Target, a cupin domain-containing protein from Deinococcus (possibly a single domain of it): MPKPEFKVVSAHAFIPPPLPATVQVEQDVLDLPAGICTGFHHHGGSGIETVLTGEVIVETRATATTPASSKTYKAGEAYVYPAGDVHNFCNMTTLPASYTAVLLLPNGAAPTTPDE

Starting antibody Fv, numbered sequentially along each chain: VH: EVQLVQSGAEVKKPGSSVKVSCKASGYIDTNLFIHWVRQAPGQGLEWIGYIDISSGKTKYAQKFQGRVTLTSDKSTSTAYMELSSLRSEDTAVYYCARLDRYKRALDVWGQGTTVTVSS VL: DIQMTQSPSSLSASVGDRVTITCRASEHIEFALSWYQQKPGKVPKLLIYNAKFLYEGVPSRFSGSGSGTDFTLTISSLQPEDVATYYCQHRFNGIYTFGQGTRLEIK

Modelled complex:
């Protein structure tokens, strides 16, 4: 039997753009069934989304400075984004996936706005 | 159960415009993306564009940019497609269809609206 | 806009045959592809979404596969009611594009 020990499985950090004096921090845990996407959307604040179990593909829309993209994220990996980033999270495996989301929302900012 | 009901057939002269409506019923989600697709006689399906009924945001196929205008009335869950400067090659059946945002595909289709452009 | 090329443009097959229809994207598109069936005189119906997932109510003889640029719709045992034109559709950066269609007939 291997000895039990504490270890950091994953850790992520990012530096958001300047924030107002008061910011709402929202944390969600999300379940993404096999074959299902979240739909394209954006958030009123910057954030980080970390895969807990399974795999998630993140699709992004092109911006003036970045091309549209599609990238697979596995357990322990995270996607970091600025406010207004249009993205779609998809589980294209046959097993459930889960992830967390942490959003830094300036006062009055909408948490989520659907796009297409 | 969502249903899409379109306005009736239209006969138009070249150079005029046509406006087709697509009313969603049985809808329980406030975010409704309606796509427009046409099919000329004996031809394949051709994507025109979509509209988010809630926000009025639109996207158009390059071929139709400048001639098509998509609008909506959120209060009646109705989308509209207006095509201007009609030509004989615009003769087609025009469909509206709902995007299932989670499956990323067009799962509900209207019955189609026949638009005939003739001199 | 990404172009979608289907092949063959038409085919005839016997009841019970395995039928394969392909769709090729002009650019790499991973999984962002759906398949539709249009029977003569009817509106299109969704068969397959996200390249390989069977839409509810669609018979299990239909399946989808592929990723990247090459995608396949398979009918494992052709039935008489499968006479239709089949279309793939791709999405990229908010633009949707249909393939030209494949007309399927029974010998």
């Amino acid at each position: 039997m291997p000895k039990p020990e504490f270890k950091v499985v994953s850790a992520h950090a990012f530096i958001p753009p300047p924030l107002p004096a008061t910011v709402q921090v929202e944390q969600d845990v999300l379940d993404l069934p096999a074959g299902i996407c979240t739909g394209f959307h954006h958030h009123g604040g910057s954030g980080i989304e970390t895969v807990l179990t399974g795999e998630v593909i993140v699709e992004t829309r092109a911006t003036a400075t970045t091309p549209a993209s599609s990238k697979t994220y596995k357990a322990g990996e995270a996607y970091v984004y600025p406010a207004g980033d249009v993205h779609n999270f998809c589980n294209m495996t046959t097993l459930p996936a889960s992830y967390t989301a942490v959003l830094l929302l300036p006062n009055g900012a909408a948490p989520t706005t659907p796009d297409e | 159960e969502v249903q899409l009901v379109q306005s009736g057939a239209e006969v138009k002269k070249p150079g005029s415009s046509v406006k087709v409506s697509c009313k969603a019923s049985g809808y329980i989600d406030t975010n409704l993306f309606i796509h427009w697709v046409r099919q000329a006689p004996g031809q394949g399906l051709e994507w025109i564009g979509y509209i988010d009924i809630s926000s009025g945001k639109t996207k158009y196929a390059q071929k139709f940019q400048g001639r098509v205008t998509l609008t909506s009335d959120k209060s009646t869950s109705t989308a509209y497609m207006e095509l201007s400067s009609l030509r004989s090659e615009d003769t087609a059946v025009y469909y509206c269809a709902r995007l299932d945002r989670y499956k990323r595909a067009l799962d509900v289709w209207g019955q189609g609206t026949t638009v005939t452009v003739s001199s | 806009d990404i172009q979608m090329t289907q092949s063959p443009s038409s085919l005839s097959a016997s009841v019970g045959d395995r039928v394969t229809i392909t769709c090729r994207a002009s650019e790499h598109i991973e999984f962002a592809l759906s398949w539709y069936q249009q029977k003569p005189g009817k509106v299109p119906k969704l068969l397959i979404y996200n390249a390989k997932f069977l839409y509810e109510g669609v018979p299990s003889r239909f399946s989808g596969s592929g990723s990247g640029t090459d995608f396949t719709l398979t009918i494992s045992s052709l039935q008489p009611e499968d006479v239709a034109t089949y279309y793939c559709q791709h999405r990229f950066n908010g633009i949707y594009t249909f393939g030209q269609g494949t007309r399927l007939e029974i010998k």

The site on the target combines the Gly35–Phe40 loop, a largely nonpolar patch of Ile57, Cys90 and Met92, the nearby Glu59, Ala62, Ala68 and Ser70, and an acidic tail, Pro114–Glu116. All structures here are modeled, and every effect on binding is a prediction drawn from them, not a measurement.

Mutant 1 is heavy-chain p.Asn31Ser + light-chain p.Glu30Leu. The asparagine rests on target Pro114, and the glutamate hydrogen-bonds to target Ser70. The mutant ranks lower than the starting design, which remains the running best. Both new side chains only graze the target, and heavy-chain Arg104 shifts its salt bridge from target Glu116 to Glu59. The inability of a leucine side chain to hydrogen-bond probably contributes.

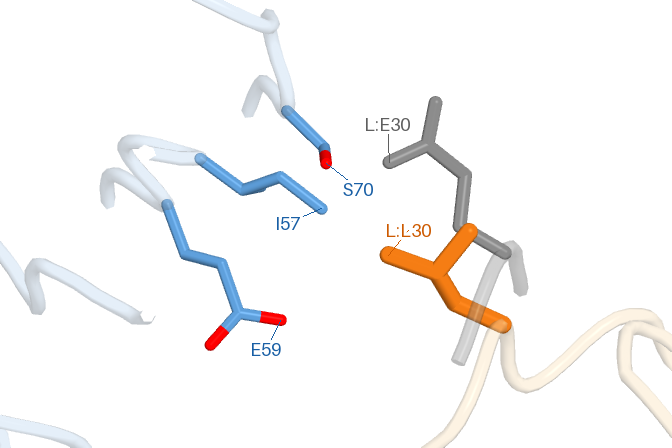
Light-chain p.Glu30Leu near target Ile57, Glu59 and Ser70, with the old side chain gray, the new one orange and target residues blue. The close-ups each come from a single predicted structure, whose polar contacts are dashed; only those that persist from model to model count as bonds in the text.

Mutant 2 combines heavy-chain p.Tyr102Gln + light-chain p.Glu30Asp + light-chain p.Asn93Asp. The tyrosine touches target Thr38 and pairs backbone to backbone with Cys37; the light-chain residues hydrogen-bond to target Ser70 and the Ala62 backbone, respectively. Predicted affinity rises, and this becomes the running best. Those bonds all persist, while the glutamine leans on target Ile36, light-chain Asp93 adds contact with target Ala68, and heavy-chain Arg101 reaches target Pro114. The extra packing may explain the gain, though no single mutation can be credited.

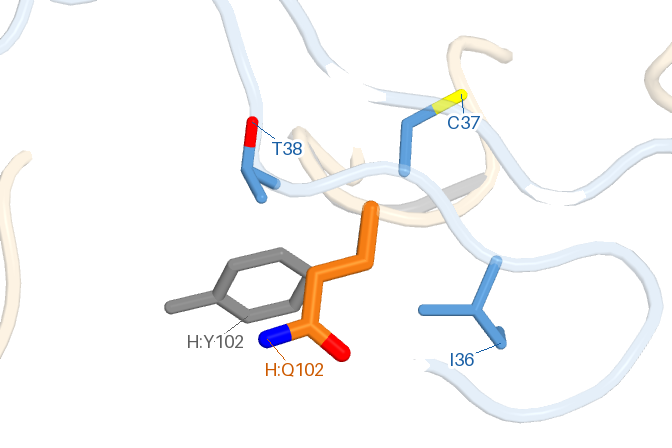
Heavy-chain p.Tyr102Gln beside target Ile36, Cys37 and Thr38.

Mutant 3, heavy-chain p.Gln102Met + light-chain p.Asp93Ile, replaces the glutamine at target Ile36 and Cys37 and the aspartate at target Ala62 and Ala68. It ranks far lower. Methionine keeps the glutamine's contacts, but isoleucine makes no lasting contact, and light-chain Phe92 also leaves target Ala68. A polar side chain at light-chain 93 may anchor this loop.

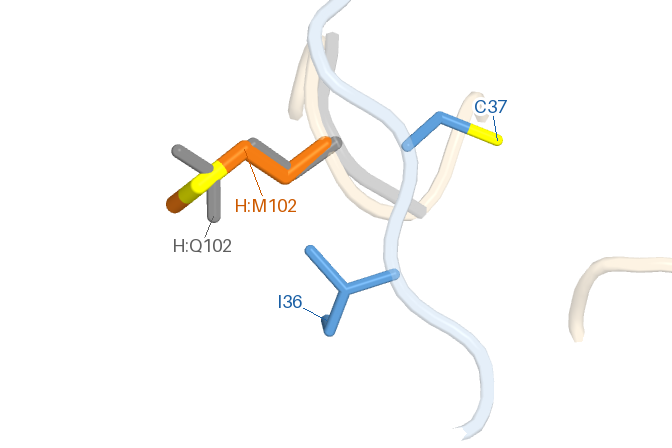
Heavy-chain p.Gln102Met beside target Ile36 and Cys37.

Mutant 4 carries heavy-chain p.Phe33Lys + heavy-chain p.Leu99Met + light-chain p.Phe31Trp. Both heavy-chain residues press on target Glu116, the phenylalanine also on Asp115, while light-chain Phe31 covers target Ile57, Glu59, Cys90 and Met92. Predicted affinity falls sharply. The complex cannot be modeled reliably, so crowding by tryptophan or loss of aromatic packing on the tail remains conjecture.

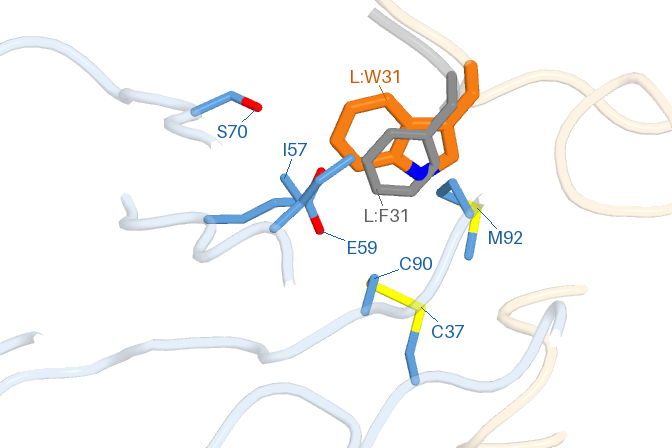
Light-chain p.Phe31Trp among target Ile57, Glu59, Cys90 and Met92.

Mutant 5 is heavy-chain p.Lys57Tyr + light-chain p.Asp30Tyr + light-chain p.Tyr96His. The lysine brushes target Asp115; the aspartate and the original tyrosine hydrogen-bond to target Ser70 and Glu116, respectively. The combination is expected to hurt. Light-chain Tyr30 bonds to the target Ser70 backbone, but heavy-chain Tyr57 finds no partner and the histidine scarcely reaches target Glu116, which also loses its salt bridge. A looser hold on the tail is a likely cause.

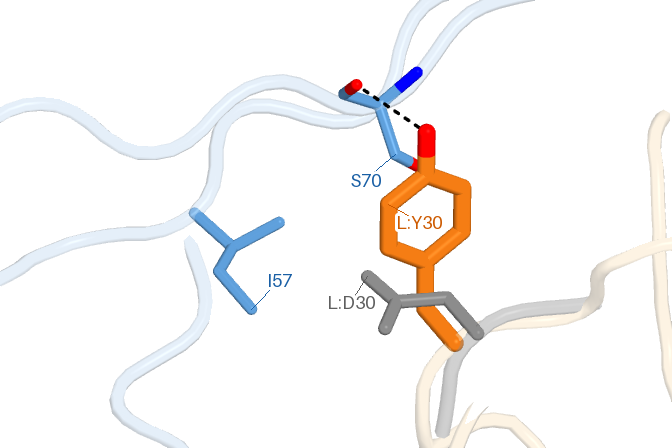
Light-chain p.Asp30Tyr near target Ile57 and Ser70.

In mutant 6, heavy-chain p.Leu99Pro + light-chain p.Asp30Asn alters the leucine against target Glu116 and the aspartate bonded to target Ser70. The pair is predicted to be harmless, ranking about level, and is not carried forward. Both contacts survive. Target Glu116 loses its bonds to heavy-chain Tyr50 and Arg104 but gains one to heavy-chain His35, which may compensate.

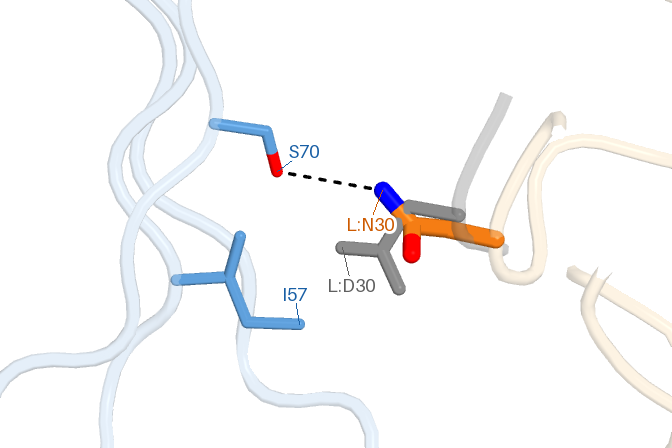
Light-chain p.Asp30Asn near target Ile57 and Ser70.

Mutant 7, light-chain p.Phe53Gln + light-chain p.Tyr96Asn, changes a ring lying on target Gly35 and Met92 and a hydrogen-bond partner of target Glu116. Predicted affinity falls. Glutamine retains only target Gly35, asparagine loses touch with the target, and heavy-chain Arg104 turns to target Glu59. Both replacements may be too small for the gaps they inherit.

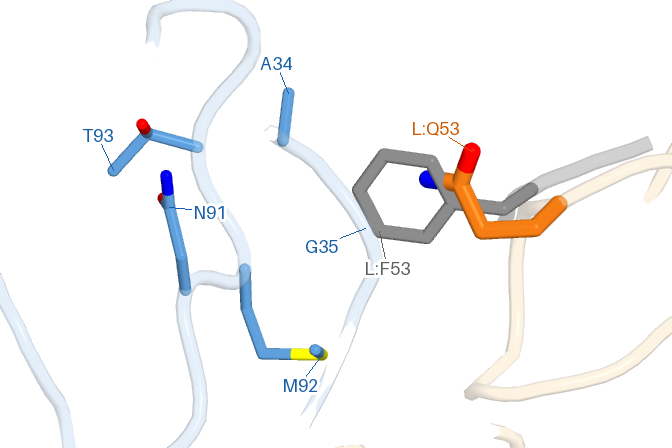
Light-chain p.Phe53Gln near target Gly35 and Met92.

Mutant 8 introduces heavy-chain p.Tyr50Val + heavy-chain p.Leu99Ser + light-chain p.Asp30Ser. The tyrosine and leucine flank target Glu116, the former bonding to its backbone, and the aspartate bonds to target Ser70. The set is expected to reduce affinity greatly. Light-chain Ser30 keeps its bond, but valine offers only packing and heavy-chain Ser99 hardly meets the tail. Backbone bonds to target Gly35 and Cys37 vanish too, suggesting that smaller residues around the tail unsettle the wider interface.

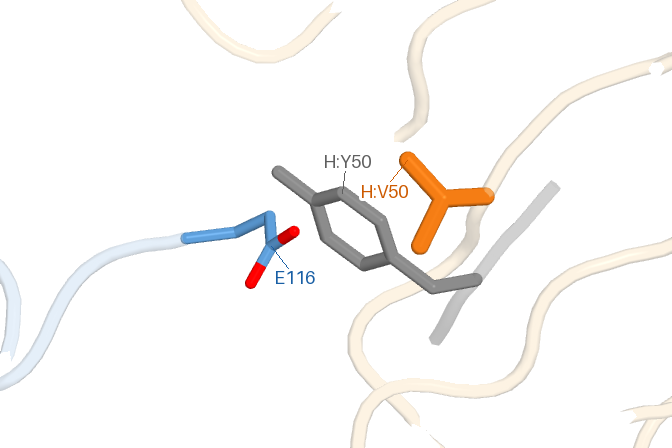
Heavy-chain p.Tyr50Val beside target Glu116.

Mutant 9 is heavy-chain p.Gln102Leu + light-chain p.Asp30Asn, where the glutamine meets target Ile36 and Cys37 and the aspartate meets target Ser70. It ranks much lower. All these contacts remain and leucine adds target Thr38, so the contacts do not explain the result. Because the asparagine is tolerated in mutant 6, suspicion falls on leucine.

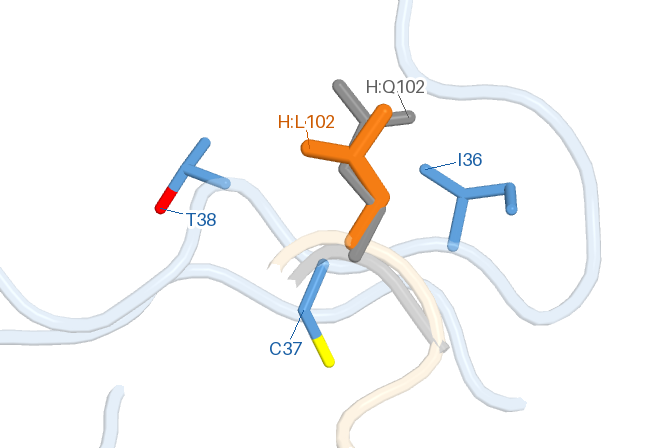
Heavy-chain p.Gln102Leu beside target Ile36, Cys37 and Thr38.

Mutant 10 combines heavy-chain p.Lys57Asn + light-chain p.Phe53Leu + light-chain p.Phe92Leu. In that order, the old residues skim target Asp115, cover target Gly35 and Met92, and rest on target Ala68. The change is predicted to be very harmful. Of those contacts only the one with Gly35 remains, and light-chain Asp30 loses its bond to target Ser70. The leucines probably lack the reach and flat surface of the rings.

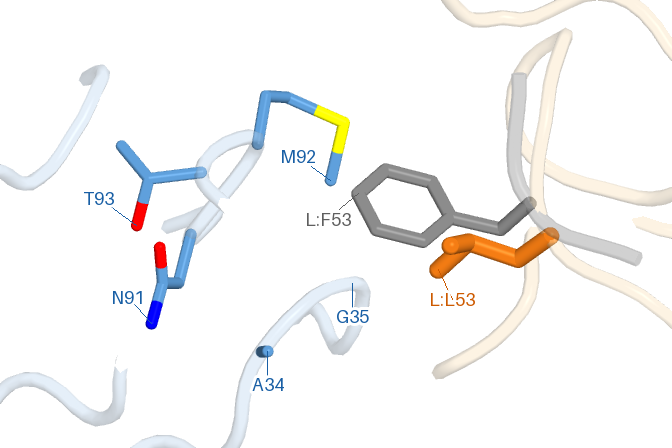
Light-chain p.Phe53Leu near target Gly35 and Met92.

Mutant 11, light-chain p.Lys52Val + light-chain p.Phe53Trp, replaces a lysine bonded to the target Met92 backbone and the ring on target Gly35 and Met92. It ranks lower. Tryptophan keeps the ring's contacts and adds target Ala34, whereas valine disengages. The extra surface apparently does not repay the lost hydrogen bond.

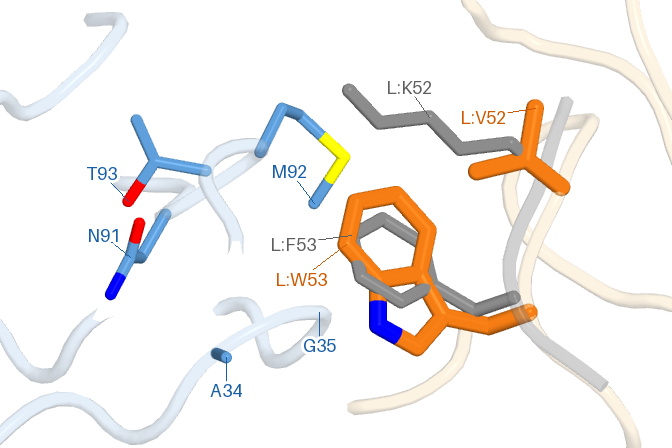
Light-chain p.Lys52Val + light-chain p.Phe53Trp near target Ala34, Gly35 and Met92.

Mutant 12 carries heavy-chain p.Arg101Tyr + heavy-chain p.Gln102Trp. The arginine lies on target Gly39 and Pro114 and bonds to the Phe40 backbone; the glutamine engages target Ile36 and Cys37. Predicted affinity falls. Tyrosine reproduces the arginine's contacts, while tryptophan keeps the backbone pairing but trades target Ile36 for Thr38. Heavy-chain Tyr50 and light-chain Asn50 lose hydrogen bonds, perhaps because the bulky rings shift the fit.

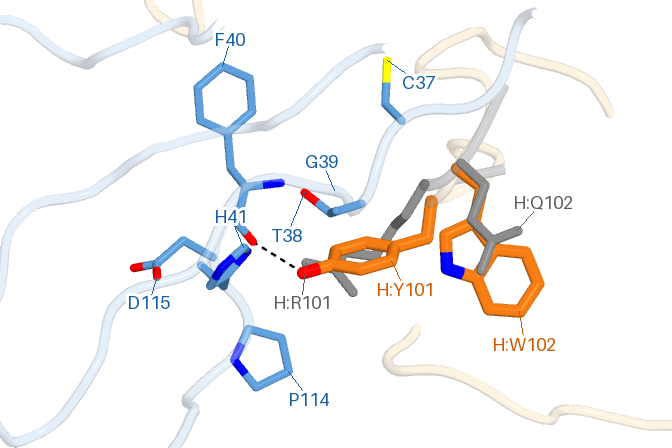
Heavy-chain p.Arg101Tyr + heavy-chain p.Gln102Trp along target Cys37–His41 and Pro114.

Mutant 13 is light-chain p.Phe53Arg + light-chain p.Gly94Ser. The ring sits on target Gly35 and Met92, and the glycine lightly touches target Arg61 and Glu116. The pair is expected to hurt. Serine stays marginal. Arginine keeps target Gly35 and bonds to the Thr93 backbone, but target Met92 loses both the ring's packing and its bond to light-chain Lys52. That methionine seems better served by an aromatic neighbor.

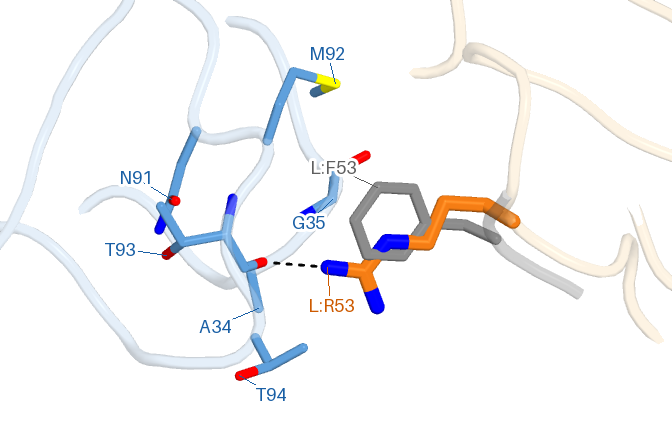
Light-chain p.Phe53Arg near target Gly35, Met92 and Thr93.

Mutant 14 introduces heavy-chain p.Thr58Pro + heavy-chain p.Arg104Met. The threonine has no stable target contact; the arginine lies on target Cys37 and Phe40 and forms a salt bridge with Glu116. This mutant ranks higher and becomes the running best. Methionine keeps the packing without the salt bridge, and heavy-chain Arg101 gains a backbone pairing with target Gly39. An uncharged side chain may suit this nonpolar spot better, although proline, still off the target, could help by stiffening its loop.

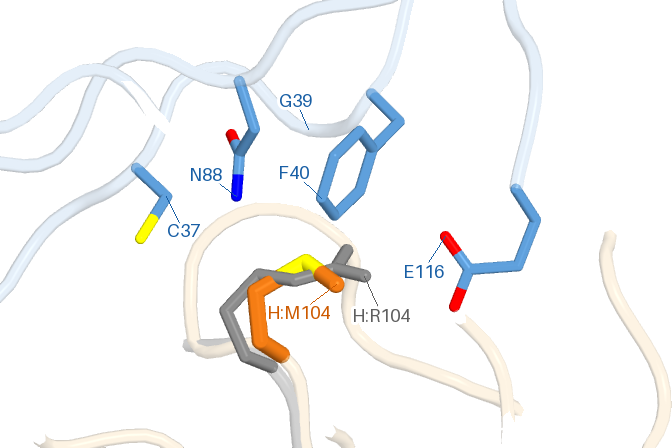
Heavy-chain p.Arg104Met near target Cys37, Phe40 and Glu116.

Mutant 15, heavy-chain p.Arg101Gly + light-chain p.Tyr96Gly, changes the arginine spanning target Gly39, Phe40 and Pro114 and the tyrosine bonded to target Glu116. It is expected to reduce affinity. At these positions only the backbone pairing with target Gly39 survives. New bonds from heavy-chain His35 to target Glu116 and from light-chain Asp93 to target Arg61 seem insufficient to replace the side chains, and the glycines may also loosen both loops.

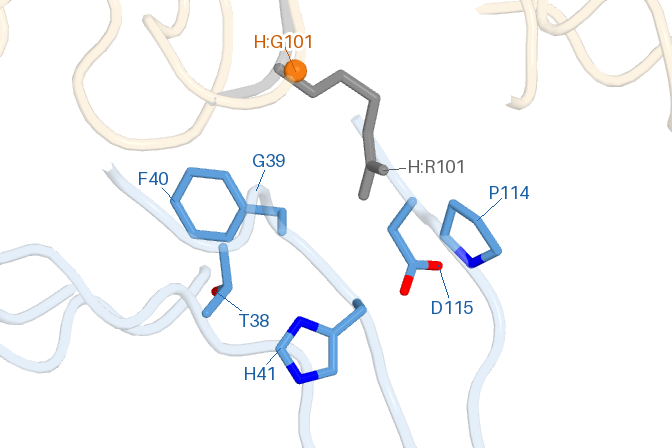
Heavy-chain p.Arg101Gly near target Gly39, Phe40 and Pro114.

Mutant 16 combines heavy-chain p.Asp100Asn + light-chain p.Tyr96Arg. The aspartate makes no lasting target contact, and the tyrosine hydrogen-bonds to target Glu116. Predicted affinity rises, and both mutations are kept. The arginine forms a salt bridge with target Glu116, which heavy-chain His35 also engages, although light-chain Asn50 loses its bond to target Gly35. Restoring a positive partner for the tail is a plausible reason. The asparagine stays off the target, but removing a negative charge may help as well.

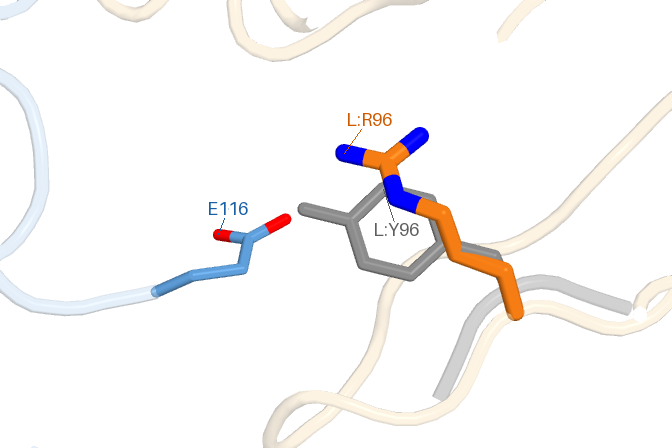
Light-chain p.Tyr96Arg beside target Glu116.

The overall best design accumulates mutants 2, 14 and 16, ranks far higher than the start and has a confidently modeled interface: VH: EVQLVQSGAEVKKPGSSVKVSCKASGYIDTNLFIHWVRQAPGQGLEWIGYIDISSGKPKYAQKFQGRVTLTSDKSTSTAYMELSSLRSEDTAVYYCARLNRQKMALDVWGQGTTVTVSS VL: DIQMTQSPSSLSASVGDRVTITCRASEHIDFALSWYQQKPGKVPKLLIYNAKFLYEGVPSRFSGSGSGTDFTLTISSLQPEDVATYYCQHRFDGIRTFGQGTRLEIK

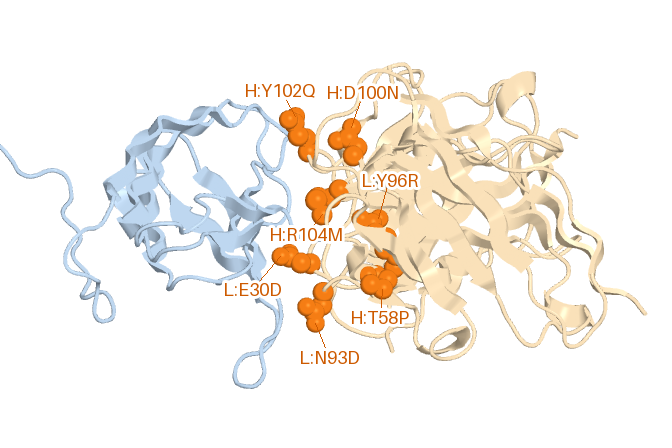
The final complex, with the target pale blue, the binder pale orange and side chains that differ from the start as orange spheres.

The predictions favor a binder that surrounds target Glu116, with packing from heavy-chain Phe33 and Leu99 (proline appears tolerable at 99), hydrogen bonds from heavy-chain His35 and Tyr50, and a positive charge at light-chain 96. Along target Ile36–Phe40, they favor backbone pairing by heavy-chain Arg101 and Gln102, with nonpolar methionine at heavy-chain 104. Phenylalanines at light-chain 31 and 53 cover the target Met92 patch, and another at light-chain 92 covers target Ala68. Around them, light-chain Asp30, Lys52 and Asp93 supply hydrogen bonds to target Ser70 and the Met92 and Ala62 backbones.

The predictions disfavor aliphatic replacements for those polar light-chain residues, hydrophobic residues at heavy-chain 102, smaller side chains at heavy-chain 50 or light-chain 96, and every tested substitute for light-chain Phe53. Since each mutant carries several mutations, these preferences for individual positions remain inferences.